We started from a helical minibinder of 92 residues, sitting with its second and third helices against a bacterial acyl carrier protein.

The target had this sequence: MTRDEIIAGVNEILIEGFEVEPGVLKPEADLREDLELDSLDAVDLVVALEKKFKFRIQEPDARAMKKLGDIYDYIEKRPGGRKEEKSE

The starting binder had this one: SPEEEELERVLEELLEAVRKIVEAGEYDAERLRKLWEQILELDFELAKRLERYFRLLIKDFPGLSDEEVREIYESIKRVIREFREEEEEAAQ

Structure prediction before any mutation:
Amino acid sequence: MTRDEIIAGVNEILIEGFEVEPGVLKPEADLREDLELDSLDAVDLVVALEKKFKFRIQEPDARAMKKLGDIYDYIEKRPGGRKEEKSE
Amino acid sequence: SPEEEELERVLEELLEAVRKIVEAGEYDAERLRKLWEQILELDFELAKRLERYFRLLIKDFPGLSDEEVREIYESIKRVIREFREEEEEAAQ
């Protein structure tokens, strides 16, 4: 899955599921301050990402994601998000 | 453990808060938000299982019918029951 496909999939979730304005969807955007996601939104987003990209996000990783770019990077670098749950 | 005991207290308070909505129409959004934050801090995986019910009760409540609130209450009771059974089996 290419980075462009990841960006498109994540942004679609944010726009359609969380009503985030497309104009603020930049890698440096702060999830809490710029995208205005509260703690319910954050967990709902984790669940939506897990379903869309078919992987599990562990709590420390979820808490470490502060910016939109962190989400893109996490999904891109994880050949083993699923791998950690299934191949071990 | 102290954390397991605190989680049980929070879960009982959640059940009471939602029961009061169903049985008495006593809606307290601030109490629900506090309970959400406590559960999220105490058990991330349980928070994931409960988040959609908290979202409905906190963000969508004005639009929920009495029947929908009752269904949410039953769902919360089921998730908590299953969680407790899983915790008891893990402790054996």
């Amino acid at each position: 899955m290419t980075r462009d496909e990841i960006i498109a999939g994540v942004n679609e979730i944010l726009i359609e599921g969380f009503e985030v304005e497309p104009g603020v969807l930049k890698p440096e955007a702060d999830l809490r301050e710029d995208l205005e996601l509260d703690s319910l939104d954050a967990v709902d987003l984790v669940v939506a990402l897990e379903k869309k990209f078919k992987f599990r996000i562990q709590e420390p990783d979820a808490r470490a994601m502060k910016k939109l770019g962190d989400i893109y990077d996490y999904i891109e670098k994880r050949p083993g998000g699923r791998k950690e749950e299934k191949s071990e | 453990s102290p954390e397991e005991e605190e989680l049980e207290r929070v879960l009982e308070e959640l059940l009471e808060a939602v029961r009061k909505i169903v049985e008495a129409g006593e809606y307290d959004a601030e109490r629900l938000r506090k309970l959400w934050e406590q559960i999220l801090e105490l058990d991330f995986e349980l928070a994931k299982r409960l988040e959609r019910y908290f979202r409905l009760l906190i963000k969508d409540f004005p639009g929920l019918s009495d029947e929908e609130v009752r269904e949410i209450y039953e769902s919360i009771k089921r998730v908590i029951r299953e969680f407790r059974e899983e915790e008891e089996e893990a402790a054996q």

All the structures and binding effects here came from computation, and none was measured in an experiment.

From helix 2, the binder's W36, E37 and L40 met a helical stretch of the target around S39, L40 and V43. Along helix 3, the binder's K48, R55 and K59 faced the target's acidic E50, D44, D41 and D38, while its F44 rested on the target's E59 and A62. Each candidate was made from the best design so far, which I'll call the working design, and compared with it.

The first candidate carried F54M, in helix 3, where the phenylalanine only grazed the target's L40. The prediction left the binder about equally potent at binding the target. Methionine made the same glancing contact, suggesting that the aromatic ring had contributed little.

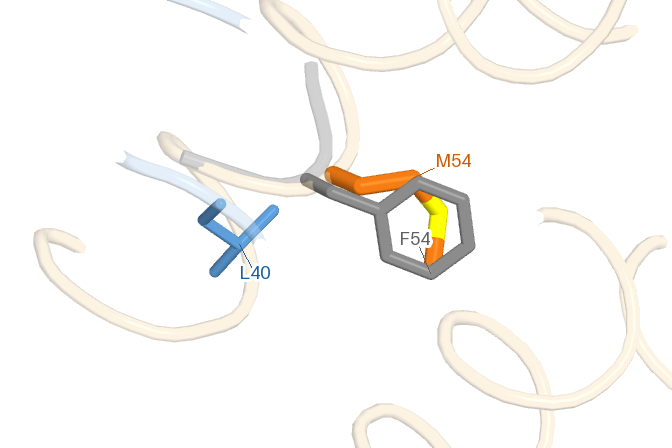
F54M is shown beside the target's L40, with the old side chain in gray, the new one in orange and the target in blue. Here and below, any dashes link polar atoms that lie close in one sampled model; some don't hold up in repeat predictions, and the text doesn't count them.

Next came L40F/F54W. The binder's L40 lay against the target's V43 and hydrogen-bonded through its backbone to R63, while the binder's F54 sat at the margin. This variant was predicted to lose a great deal of affinity. F40 added contact with the target's S39 and W54 stayed peripheral, but salt bridges from the binder's R55 to the target's D41, and from its K59 to the target's D38, disappeared. Extra bulk at either position may have shifted the binder.

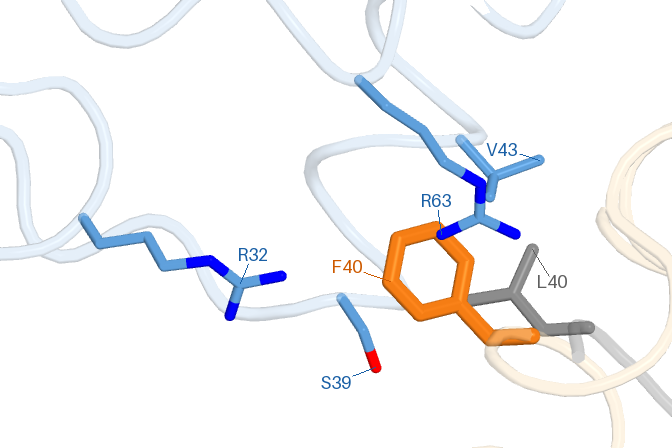
The binder's L40F is shown with the target's S39, V43 and R63.

K48L changed a helix 3 lysine that lay across the target's V43 and V47 and formed a salt bridge with E50, close to the positive R56. Bearing this substitution, the binder was expected to bind much less strongly. Leucine touched only the target's V43. Lysine probably suited this spot because it offered both a hydrocarbon stem for the valines and a charged tip for the glutamate.

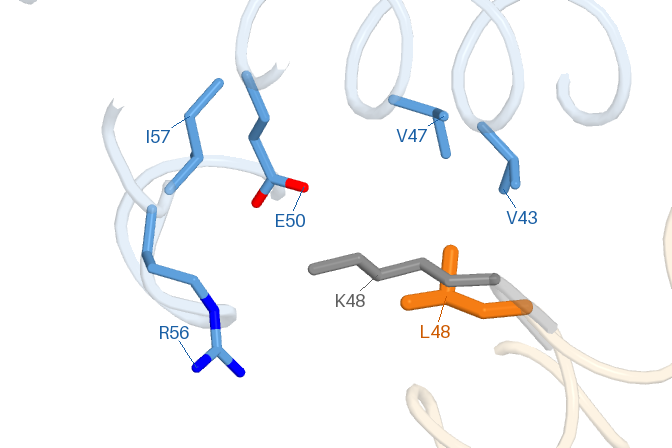
K48L appears among the target's V43, V47, E50 and R56.

F54L/R55K paired the marginal phenylalanine with its neighbour, an arginine that formed salt bridges with the target's D41 and D44 and a hydrogen bond to the backbone of the target's L40. In the model, the pair made the binder more potent at binding, and this became the working design. K55 kept the salt bridges without the backbone bond, and L54 still hardly reached the target. Meanwhile, the binder's K48 left the target's V43 and gained a hydrogen bond to the backbone of I57. A small resettling of helix 3 may have helped, though neither substitution was tested alone.

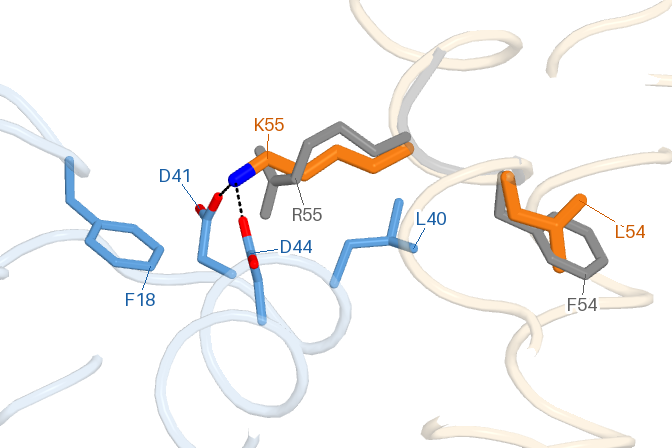
F54L/R55K is shown with the target's F18, L40, D41 and D44.

On that background came W36Q/E51W. The binder's W36 covered the target's S39, L40 and V43 and hydrogen-bonded to the serine; its E51 lay against the target's V43 and the similarly charged D44. The variant's computed affinity fell sharply. W51 added contact with the target's V47 and a hydrogen bond to D44, but Q36 retained only the target's L40. Losing the broad ring at 36 plausibly outweighed those gains, although the new tryptophan could also have carried a cost.

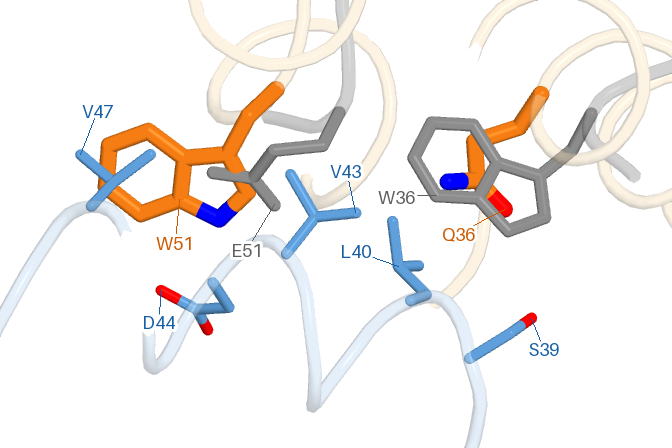
W36Q/E51W is drawn against the target's S39, L40, V43, D44 and V47.

E5R reversed a charge in helix 1, at a residue with no lasting contact with the target. With this substitution, the binder was predicted to bind with essentially unchanged strength, and the working design kept E5. The arginine found no partner either, presumably because it was too far from the interface.

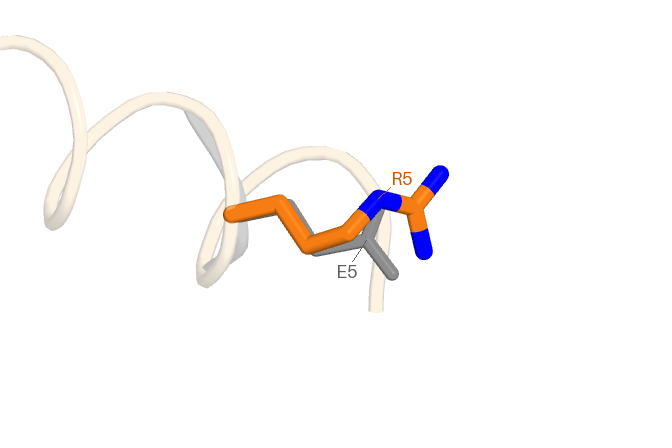
E5R is shown with no target residue near enough to draw.

E37A/F44L altered both contacting helices. The binder's E37 had hydrogen-bonded to the target's S39, and its F44 had leaned on the target's E59 and A62. Together, the substitutions made the binder far less potent in the prediction. The candidate could not be placed reliably on the target, so there were no new contacts to interpret. Removing the hydrogen-bonding group, the ring or both might have been responsible.

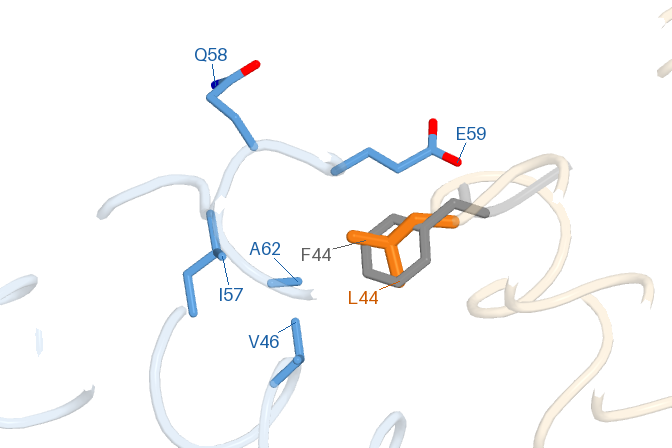
F44L is shown near the target's I57, Q58, E59 and A62.

W36L returned to the helix 2 tryptophan that spanned the target's S39, L40 and V43, this time changing it alone. The variant suffered a large loss of predicted affinity. Leucine reached only the target's L40, and farther away, salt bridges to the target's D38 and D41 were lost. Being hydrophobic was apparently insufficient here. Tryptophan supplies a wide, flat surface and a hydrogen-bond donor together, which neither leucine nor glutamine could match.

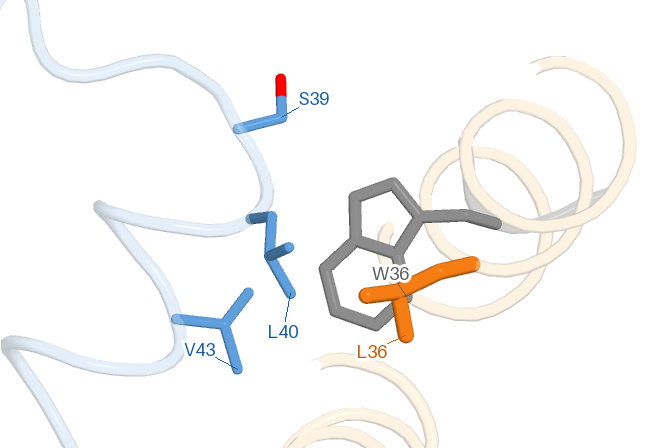
W36L appears beside the target's S39, L40 and V43.

E51I/K55R replaced the glutamate lying on the target's V43 and D44, along with the lysine bridging to D41 and D44. Carrying both, the binder was modelled as binding about as strongly as before, and neither was kept. I51 nestled against the target's L40, V43 and D44, while R55 held the salt bridges and also touched the target's F18 and L40. The added contacts did not explain the flat result; the substitutions may have offset each other.

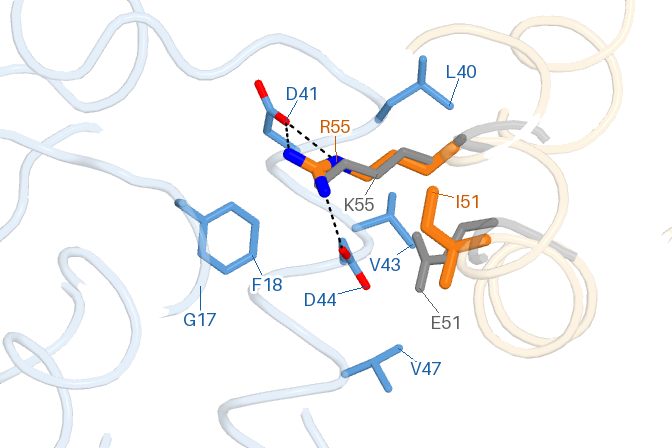
E51I/K55R is shown with the target's F18, L40, D41, V43 and D44.

E45Q/E51Y removed two negative charges from helix 3: E45, which paired with the target's R56, and E51, beside the target's V43 and D44. The calculation suggested a binder of roughly equal potency, so the working design stood. Q45 had no stable contact, whereas Y51 spread over the target's V43, D44 and V47. Relief from charge repulsion may have balanced the lost salt bridge, though neighbouring contacts shifted too.

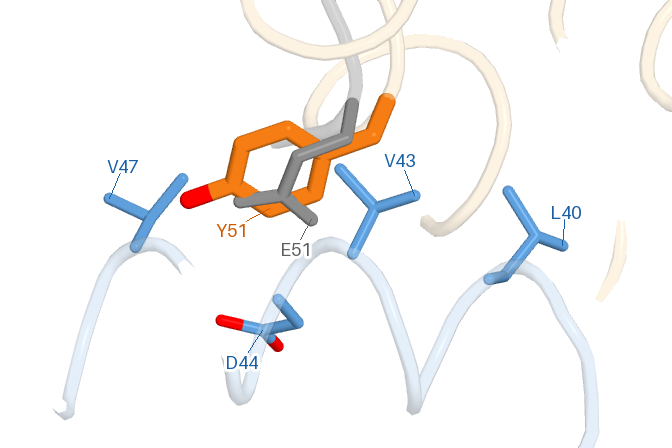
E51Y is drawn with the target's L40, V43, D44 and V47.

K48H/K55M exchanged two helix 3 lysines. K48 had engaged the target's V47, E50 and I57 backbone, and K55 the target's D41 and D44. This variant was computed to lose affinity heavily. No trustworthy bound arrangement emerged. Methionine is uncharged and histidine mostly so at neutral pH, so a reasonable inference was that the binder no longer complemented this acidic surface.

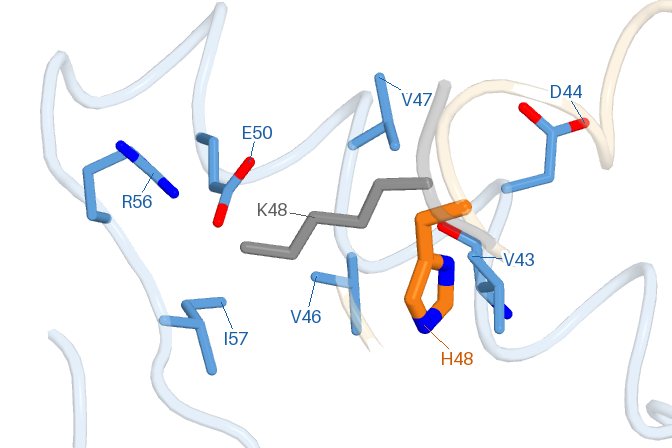
K48H is laid onto the earlier design's pose, near the target's V47, E50, R56 and I57.

K48M changed just the lysine that reached the target's V47, E50 and I57, putting in another long, unbranched side chain. With it, the binder was predicted to bind far more weakly. Methionine touched only the target's V43, and the binder's E45 lost its salt bridge to the target's R56. Taken with the leucine result, this pointed to the charged tip as the likely reason lysine was favored.

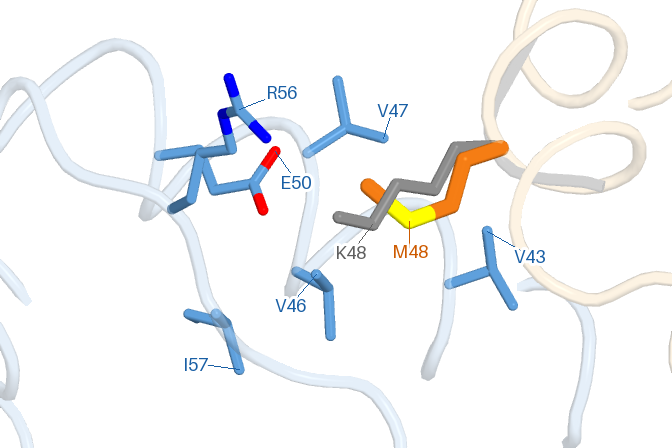
K48M is shown among the target's V43, V47, E50, R56 and I57.

A47Y placed a tyrosine in helix 3, where alanine had just brushed the target's V43. The substitution rendered the modelled binder much less potent at binding. Its position on the target became uncertain, so contacts offered no explanation. One possibility was that the alanine occupied a gap too narrow for a ring.

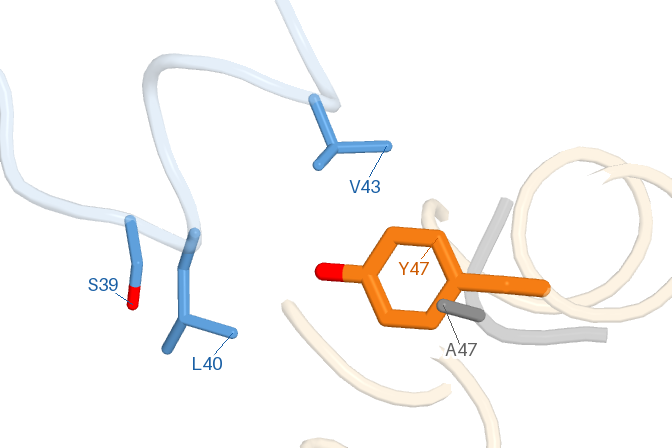
A47Y appears with the target's S39, L40 and V43.

E51V changed, on its own, the glutamate that rested against the target's V43 and D44. The variant gained predicted affinity and became the working design, with F54L/R55K still in place. Valine kept those contacts and added the target's L40. It probably helped by taking a negative charge away from the aspartate and fitting a compact hydrophobic group against the patch. Isoleucine, tyrosine and tryptophan had also removed that charge without a net gain, but each had come with a second substitution.

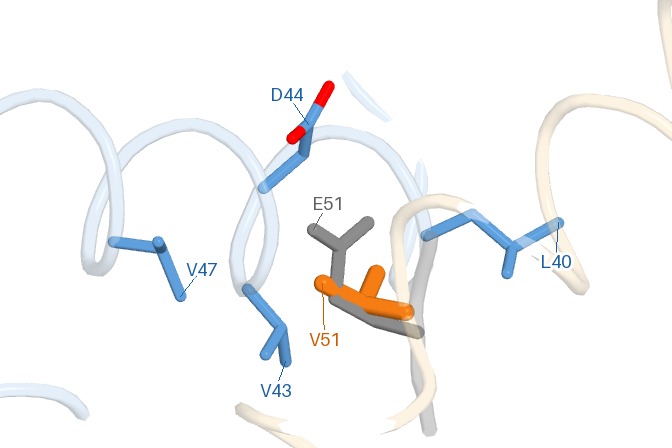
E51V is shown against the target's L40, V43, D44 and V47.

L32I altered a helix 2 leucine that made no consistent contact with the target. Bearing it, the binder was expected to bind with much the same strength, and it was not carried forward. Isoleucine likewise stayed clear of the target, which probably accounted for the result. A salt bridge appeared between the binder's E41 and the target's R63, without evident benefit.

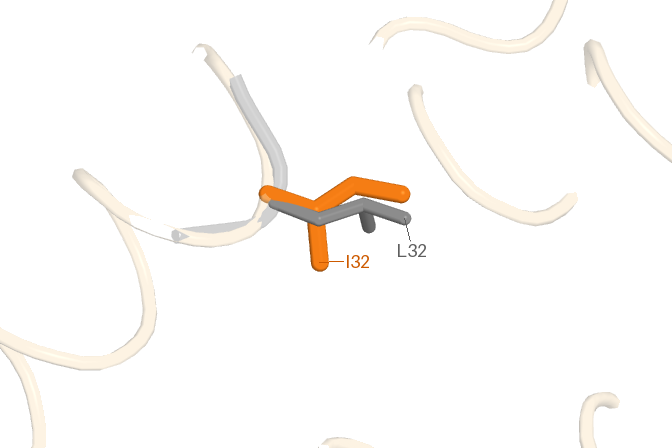
L32I is shown with no target residue within drawing distance.

F44R put a positive side chain in place of the helix 3 ring resting on the target's E59 and A62. The prediction made this binder less potent. Arginine touched the target's E59 without forming a salt bridge and no longer reached A62, while the binder's K48 lost its hydrogen bond to the target's I57. Despite the nearby acid, this site seemed to prefer a flat, nonpolar surface.

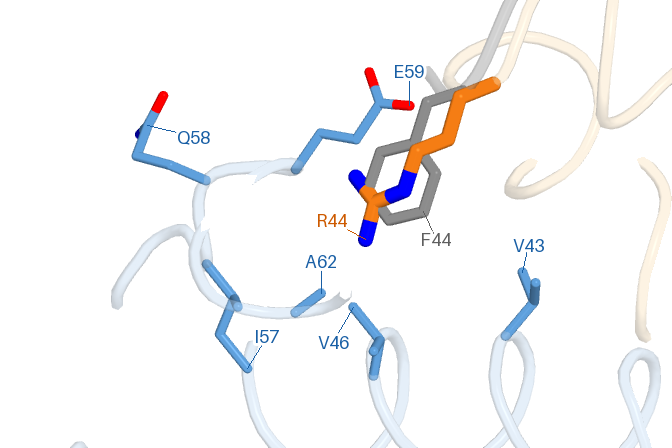
F44R is drawn near the target's I57, Q58, E59 and A62.

R70K swapped one positive residue for another in helix 4, where the arginine had no regular partner on the target. The variant more or less kept its computed affinity, and the working design stayed as it was. Lysine made no lasting contact either, consistent with a conservative change away from the interface.

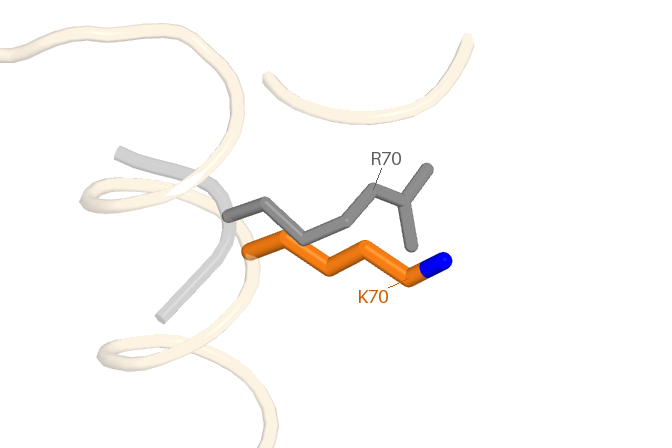
R70K appears alone, with no target residue close by.

L40F/K55R changed the binder's leucine on the target's V43 and its lysine paired with the target's D41 and D44. With these substitutions, the binder was predicted to bind less strongly. F40 added the target's S39, and R55 added the target's F18 and L40 while preserving the salt bridges, so the contacts did not explain the loss. Both candidates containing F40 had fared worse, hinting at limited room, but it was never tested alone.

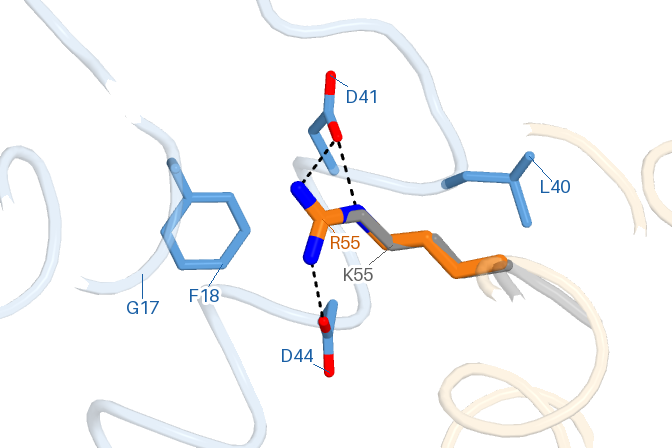
K55R is shown with the target's F18, L40, D41 and D44.

The best design overall was therefore E51V/F54L/R55K, which was predicted to bind far better than the starting design, with a confidently modelled interface.

Its sequence was: SPEEEELERVLEELLEAVRKIVEAGEYDAERLRKLWEQILELDFELAKRLVRYLKLLIKDFPGLSDEEVREIYESIKRVIREFREEEEEAAQ

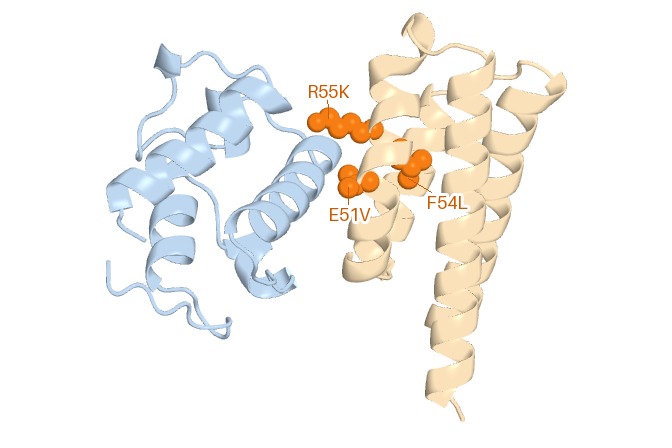
The whole final complex is shown with the target in pale blue, the binder in pale orange and the side chains of E51V/F54L/R55K as orange spheres.

So what did this target want from a binder? The predictions favored a close nonpolar fit over the target's L40 and V43, bordered by positive charges for its acids. On the binder, that meant tryptophan at 36, both covering the patch and hydrogen-bonding to the target's S39, with leucine at 40, a compact valine at 51 and isoleucine at 58 alongside. At 44, phenylalanine was preferred against the target's E59 and A62.

Among the binder's charges, the clearest preference was for lysine at 48, reaching the target's E50. Lysines at 55 and 59 met the target's D38, D41 and D44, supported in the final model by the binder's R33 and R52, although their separate contributions were not established. The predictions argued against shrinking the binder's W36, neutralizing K48, putting arginine at 44 or placing a large ring at 47, and more tentatively against extra bulk at 40. They also favored keeping negative charge out of position 51, where it faced the target's D44.